Designing a nanobody against a polymerase nucleotidyl transferase domain-containing protein

The surface this nanobody covers is largely helical, with neighboring phenylalanines, a proline and a tyrosine exposed, and methionine and charged side chains nearby. The structures and binding effects described here come from a prediction model, so they are plausible guesses rather than measurements.

Target sequence: MNKKTTDVINRLATVIAKKYRPEKIILFGSYAYGKPDEESDIDLLIVKETNRPFFERLYEVRRIASDVRRGYPFEPVVMTPRELKERLKISDQFFEDVLTRGKVLYAR

Starting nanobody: QVQLQESGGGLVQAGGSLRLSCAGSGRTSSIAEMAWFRQAPGKEREFVSSIAFDPGYMVYRDSVKGRFTIARDNAANAVYLQMNSLKPEDTAVYYCAAQVDPSFLVYWGQGTQVTVSS

This is the structural model for those sequences.
Amino acid sequence: MNKKTTDVINRLATVIAKKYRPEKIILFGSYAYGKPDEESDIDLLIVKETNRPFFERLYEVRRIASDVRRGYPFEPVVMTPRELKERLKISDQFFEDVLTRGKVLYAR
Amino acid sequence: QVQLQESGGGLVQAGGSLRLSCAGSGRTSSIAEMAWFRQAPGKEREFVSSIAFDPGYMVYRDSVKGRFTIARDNAANAVYLQMNSLKPEDTAVYYCAAQVDPSFLVYWGQGTQVTVSS
């Protein structure tokens, strides 16, 4: 992964941490443990305590990120701690992989 | 898999009204929330409104609050967007989106054009 892409990912984590104030941000997918290409999404799992519905969380994070992502495709997933715990209780393989193979970019 | 079909777009004069519809087909029992987004030429796609299916919680972007109403028809696995007091600034392609539990997949419709003339 080149320096330009690494800088964008770090700036995304910084601005989201500052403006959205989540509990945790985890990089997963191609940029964390795969072979990314020009079409690869920047995939972030954002853990945020909130009572807001899914599309509102997604909208807010995308709005915060819009000036920083520099045209990179950006696919956030925003879950509450309770939602994440419920997935782990049922051994959801996707979330288990994100937590074991992902790169923690921010934790409060 | 979920497929979404928008309808109801068109040309309308400022101050007028339109009602958009979005019908879901396929594995619709897993849909937890549906939303409307819009995209004007040269701009990023922006959130308009959403409805969570249980308990029916609704969200609106500030600029449409009081003018637009989202509603769900449970029997038809459909959502509607009633758009009143339309302004030229509302001109965009309107997209329906559905979020499916327990995955993170979001399905998008093809879009329907809304044009508000002054």

Numbering runs sequentially along each chain, not by an antibody scheme. Mutations are always in the binder, and target residues are marked as such. Each round is compared with the working design, the best so far.

Q: In CDR1, E33 packs against target F54 and F55 and hydrogen-bonds to their backbone. In CDR3, P102 rests on target R87. What does E33D+P102D do?

A: Computed binding is essentially unchanged, and the starting design stays. The shorter D33 keeps only the hydrogen bond to target F54 and the packing on F55, while D102 makes a backbone hydrogen bond with target R87. Losses and gains may cancel.

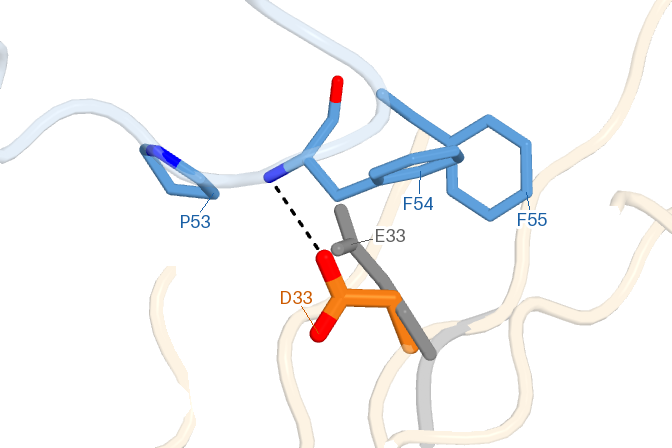
E33D beside target P53, F54 and F55, with the old side chain gray, the new one orange and target residues blue. In every panel, a dashed line is a polar contact in that particular model; a bond that most other predictions lack is treated as absent in the text.

Q: CDR3's F104 lies against target M79 and F95. What about E33D+F104R, which again shortens the backbone-binding glutamate?

A: The pair is predicted to weaken binding, with no reliable pose. Since E33D was tolerated in the previous pairing, suspicion falls on putting a charged arginine against a nonpolar patch.

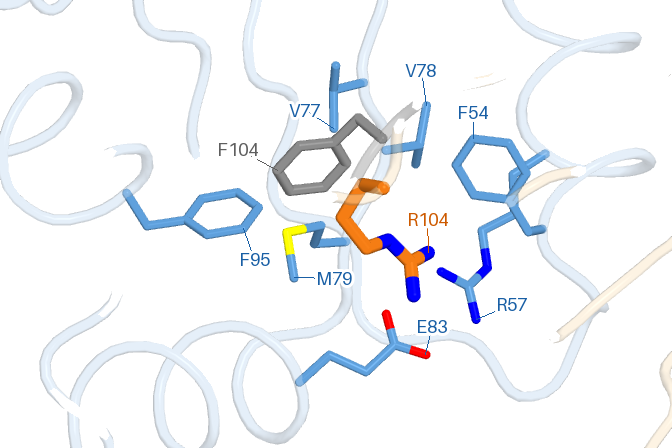
F104R with target F54, R57, V77, V78, M79, E83 and F95.

Q: Also in CDR3, Q99 contacts target F54 and F55, while D101 has no steady partner. How does Q99L+D101R fare?

A: Computed binding goes up sharply, and this becomes the working design. L99 meets the same rings with a nonpolar side chain, which probably suits them better. R101 forms a salt bridge with target E83, though it also nears the like charge of target R57. In CDR2, A52 gains contact with target P53, and Y57 with target R52. Neither mutation can claim the credit alone.

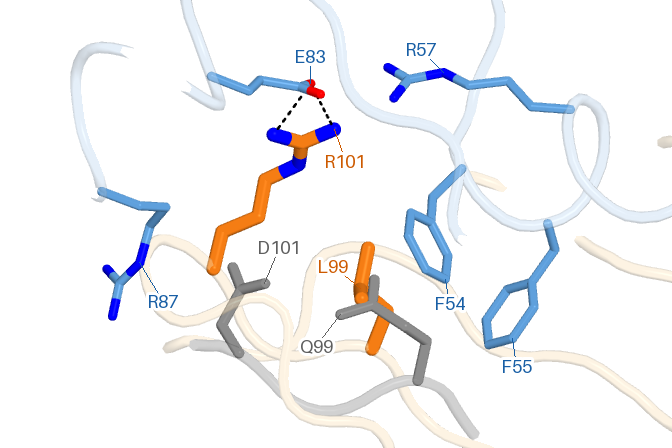
Q99L+D101R with target F54, F55, R57, E83 and R87.

Q: L99 now covers target F54 and F55, and CDR3's V106 touches target F55. What follows from L99D+V106F?

A: The change is computed to be highly unfavorable, and no dependable complex emerges. Burying a carboxylate against aromatic rings is usually costly, and the larger F106 may add crowding.

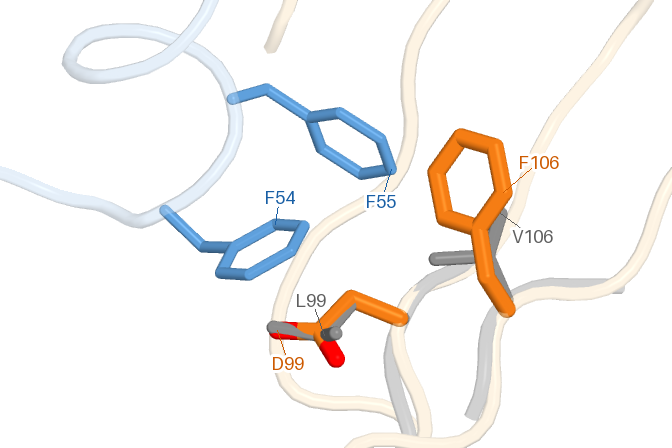
L99D+V106F laid onto the working design's pose, with target F54 and F55.

Q: In the working design, P102 has a backbone hydrogen bond with target R87, and F104 contacts target F54, M79, E83 and R87. What happens with P102G+F104H?

A: This pair is predicted to boost binding and is carried forward. G102 only grazes the target, but H104 settles among target F54, V77, F94 and F95, and S103 meets target R87. R101 loses both its salt bridge and its like-charge neighbor. Glycine's flexibility may let the loop seat the smaller ring in this nonpolar pocket.

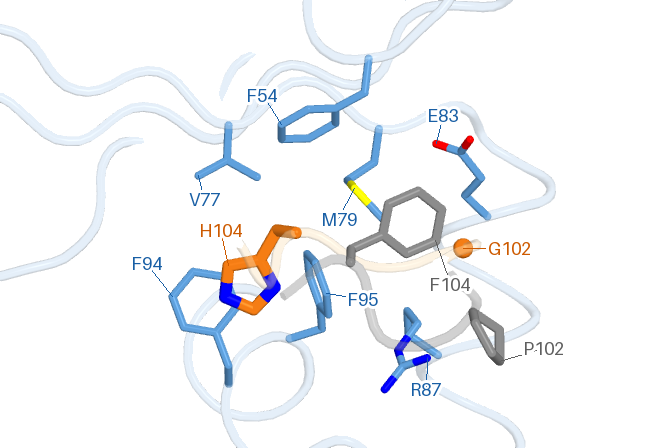
P102G+F104H with target F54, V77, M79, E83, R87, F94 and F95.

Q: E33 now touches target P53 as well as F54 and F55, G102 skims target M79, E83 and R87, and S103 leans on target R87. What does E33P+G102P+S103A bring?

A: Computed binding falls steeply, and the pose becomes uncertain. Proline cannot reproduce glutamate's side-chain hydrogen bonds, and restoring P102 may stiffen CDR3 again.

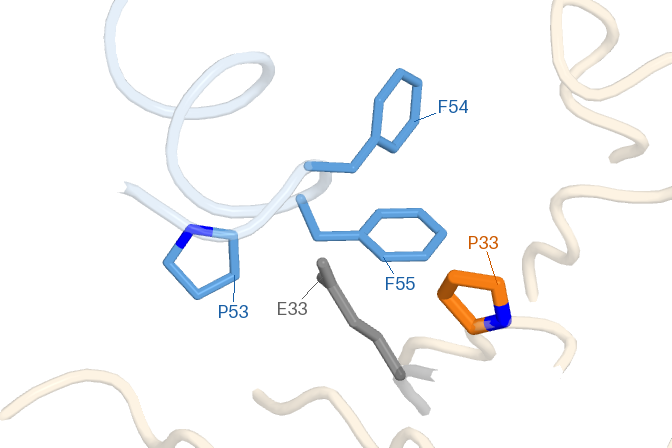
E33P with target P53, F54 and F55.

Q: E33 and L99 both contact target F54 and F55. How does E33A+L99Y turn out?

A: It is predicted to weaken binding greatly, leaving no trustworthy pose. Alanine has no carboxylate to offer the target backbone, and tyrosine may be too large for leucine's place.

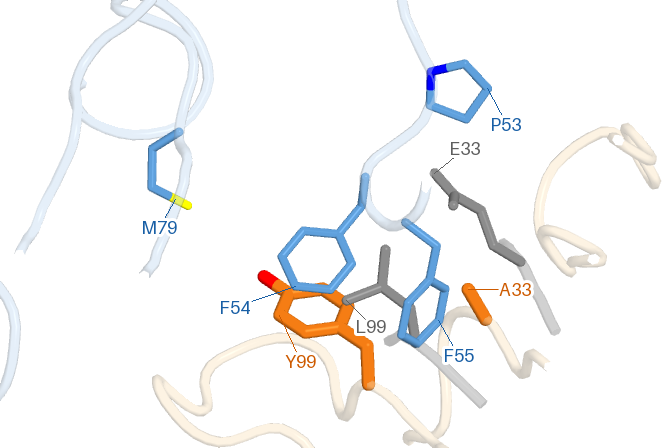
E33A+L99Y with target P53, F54, F55 and M79.

Q: Alongside the backbone-binding E33, A35 in CDR1 and A97 in CDR3 both touch target F55. What comes of E33Q+A35D+A97Y?

A: The trio is computed to be very unfavorable, and the binder cannot be placed reliably. The small alanines probably leave room for target F55, which charge or bulk would spoil. The milder E33Q cannot be judged in such company.

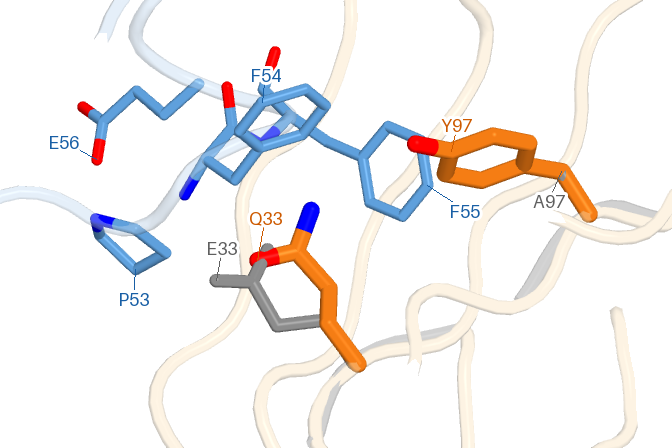
E33Q+A97Y laid onto the working design's pose, with target P53, F54, F55 and E56.

Q: In CDR2, S50 touches target F55, while Y57 hydrogen-bonds to target R52 and E56 and lies against target P53 and E56. What of S50R+Y57H?

A: Computed binding goes far down, with no settled pose. Arginine likely overfills the space beside target F55, and histidine may not reach tyrosine's partners.

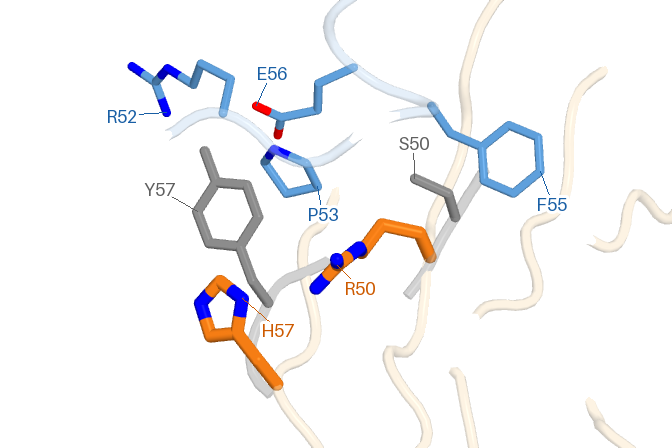
S50R+Y57H with target R52, P53, F55 and E56.

Q: Y57 and nearby V59 both contact target E56, while H104 occupies the pocket by target F94 and F95. What is the effect of Y57N+V59R+H104V?

A: These mutations are predicted to diminish binding severely, and the arrangement is unresolved. Removing rings at both ends of the interface plausibly costs more than any attraction between R59 and target E56 could repay.

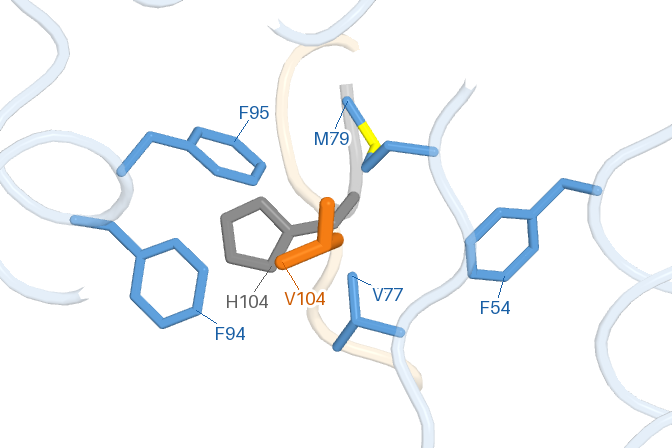
H104V with target F54, V77, M79, F94 and F95.

Q: S50 sits against target F55, and S103 against target R87. Where does S50V+S103G lead?

A: Computed binding goes down. V50 touches target P53 as well as F55, but G103 only brushes target F54, V77 and M79, and Y57 trades its hydrogen bonds to target R52 and E56 for one to the backbone of target N51. A shifted CDR2 may outweigh the added packing.

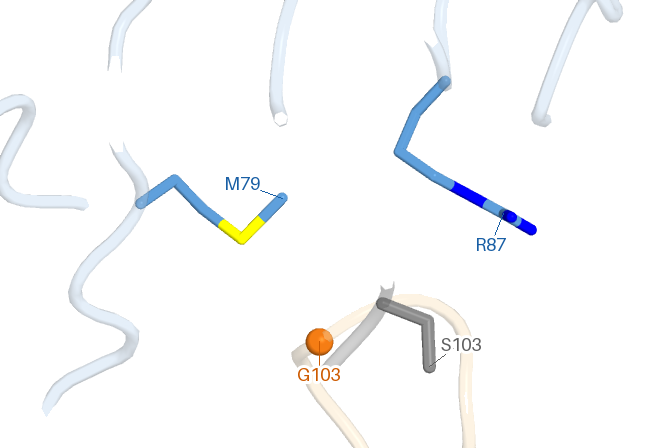
S103G with target M79 and R87.

Q: CDR1's M34 scarcely reaches target F55. In CDR2, A52 touches target P53 and G56 has no steady partner. What does M34R+A52T+G56D do?

A: The set is predicted to strengthen binding and becomes the working design. R34 remains marginal, T52 stays on target P53, and D56 finds no partner, while framework F47 regains contact with target F55. These small differences do not clearly explain the gain.

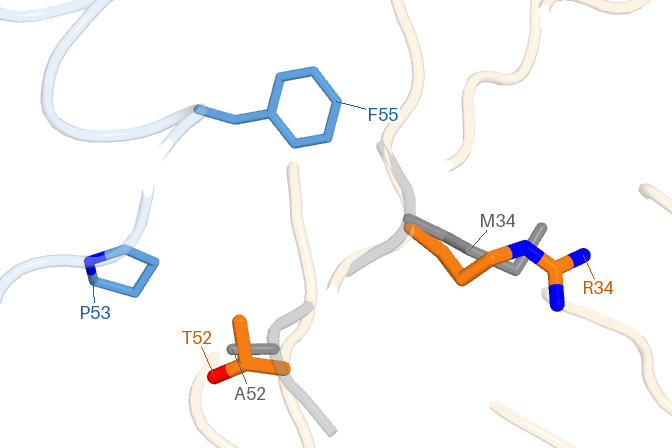
M34R+A52T with target P53 and F55.

Q: With T52 on target P53 and S103 on target R87, how does T52M+S103Y compare?

A: Computed binding drops a long way. M52 keeps its partner and Y103 contacts target M79 and E83, but Y57 loses its hydrogen bond to target E56, and framework R61 and D62 release target Y59. The extra bulk may tilt the binder.

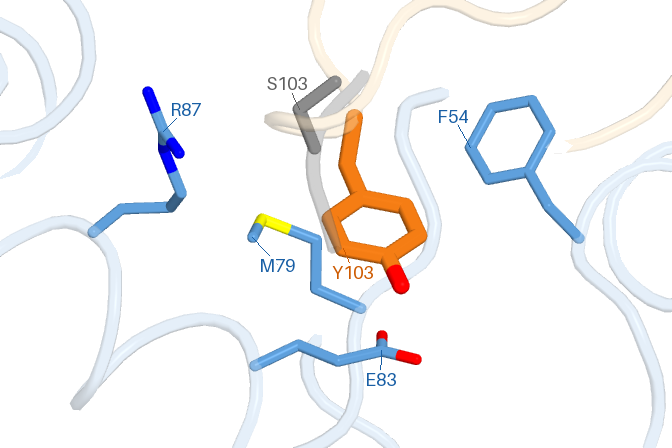
S103Y with target F54, M79, E83 and R87.

Q: R34 has only slight contact with target F55, as does G102 with target M79, E83 and R87. What results from R34W+G102H?

A: A large loss of binding is predicted. W34 remains peripheral, and H102 gains a backbone hydrogen bond with target R87 as S103 loses contact there. The contacts hardly account for so large a change, though altered loop shape might.

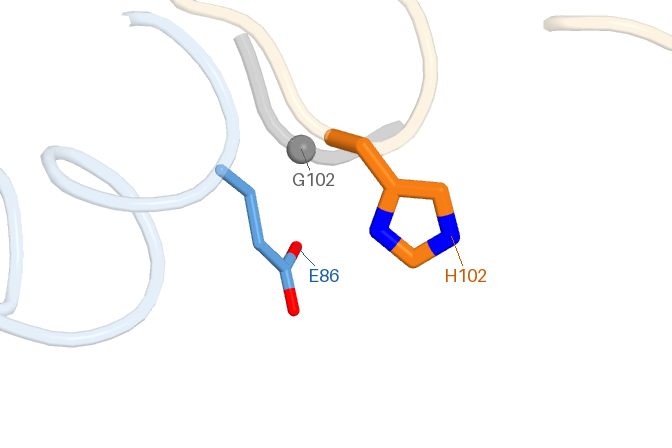
G102H with target E86.

Q: A35 and V106 flank target F55, and V59 touches target E56. What does A35L+V59Y+V106F yield?

A: It is computed to be strongly unfavorable, without a credible pose. Every replacement is larger, so the likely trouble is crowding, especially around target F55.

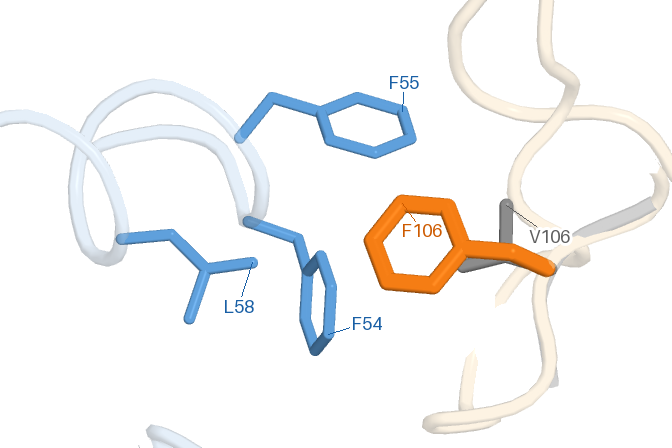
V106F laid onto the working design's pose, with target F54, F55 and L58.

Q: S50 borders target F55, Y57 binds target R52, P53 and E56, and G102 skims target M79, E83 and R87. What about S50Y+Y57K+G102Q?

A: Computed binding plunges, and the placement is again uncertain. As with S50R+Y57H, a big residue at 50 accompanies the loss of Y57, so either could be responsible, as could giving up G102.

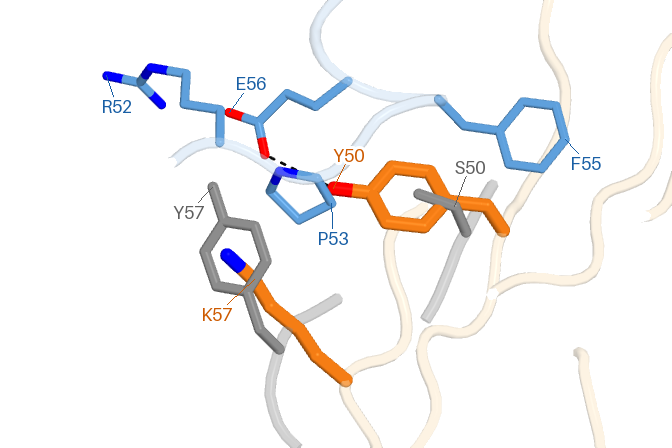
S50Y+Y57K with target R52, P53, F55 and E56.

Q: L99 contacts target F54 and F55, and V106 contacts target F55. How does L99K+V106I fare?

A: It is predicted to diminish binding. Both new residues touch both rings, but F47 loses target F55, H104 loses target F54, and S103 loses target R87. Lysine's hydrocarbon stem may partly imitate leucine, while its charge or isoleucine's extra bulk unsettles the neighbors.

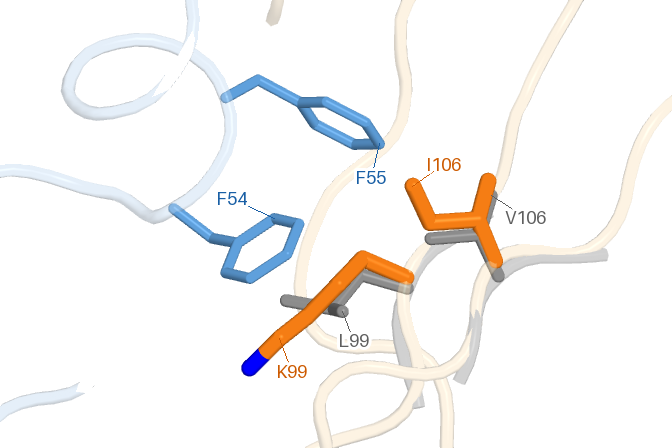
L99K+V106I with target F54 and F55.

The best design overall carries M34R+A52T+G56D+Q99L+D101R+P102G+F104H. It is predicted to bind far more strongly than the start, with a confidently modelled interface.

Final nanobody: QVQLQESGGGLVQAGGSLRLSCAGSGRTSSIAERAWFRQAPGKEREFVSSITFDPDYMVYRDSVKGRFTIARDNAANAVYLQMNSLKPEDTAVYYCAALVRGSHLVYWGQGTQVTVSS

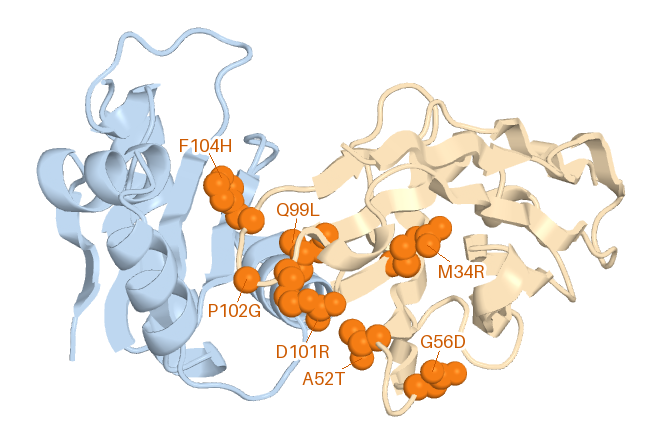
The final complex, with the target pale blue, the binder pale orange and side chains that differ from the start as orange spheres.

What does this target want from a binder? The predictions favor a snug cradle for target F55, built from small A35, S50 and A97, aliphatic L99 and V106, and framework F37 and F47. They favor keeping an acidic residue at 33 to hydrogen-bond to the backbone of target F54 and F55, and a tyrosine at 57 to span target R52, P53 and E56. In CDR3, they favor flexible G102, small S103 against target R87, and a compact ring at 104 among target F54, V77, F94 and F95. Framework E44 pairs with target R69, while R61 and D62 hold target Y59.

The predictions disfavor added bulk or charge around target F55, large residues at 52 and 103, and removing the rings at 57 and 104. Because mutations always came in groups, these preferences are inferences from combinations rather than verdicts on single residues.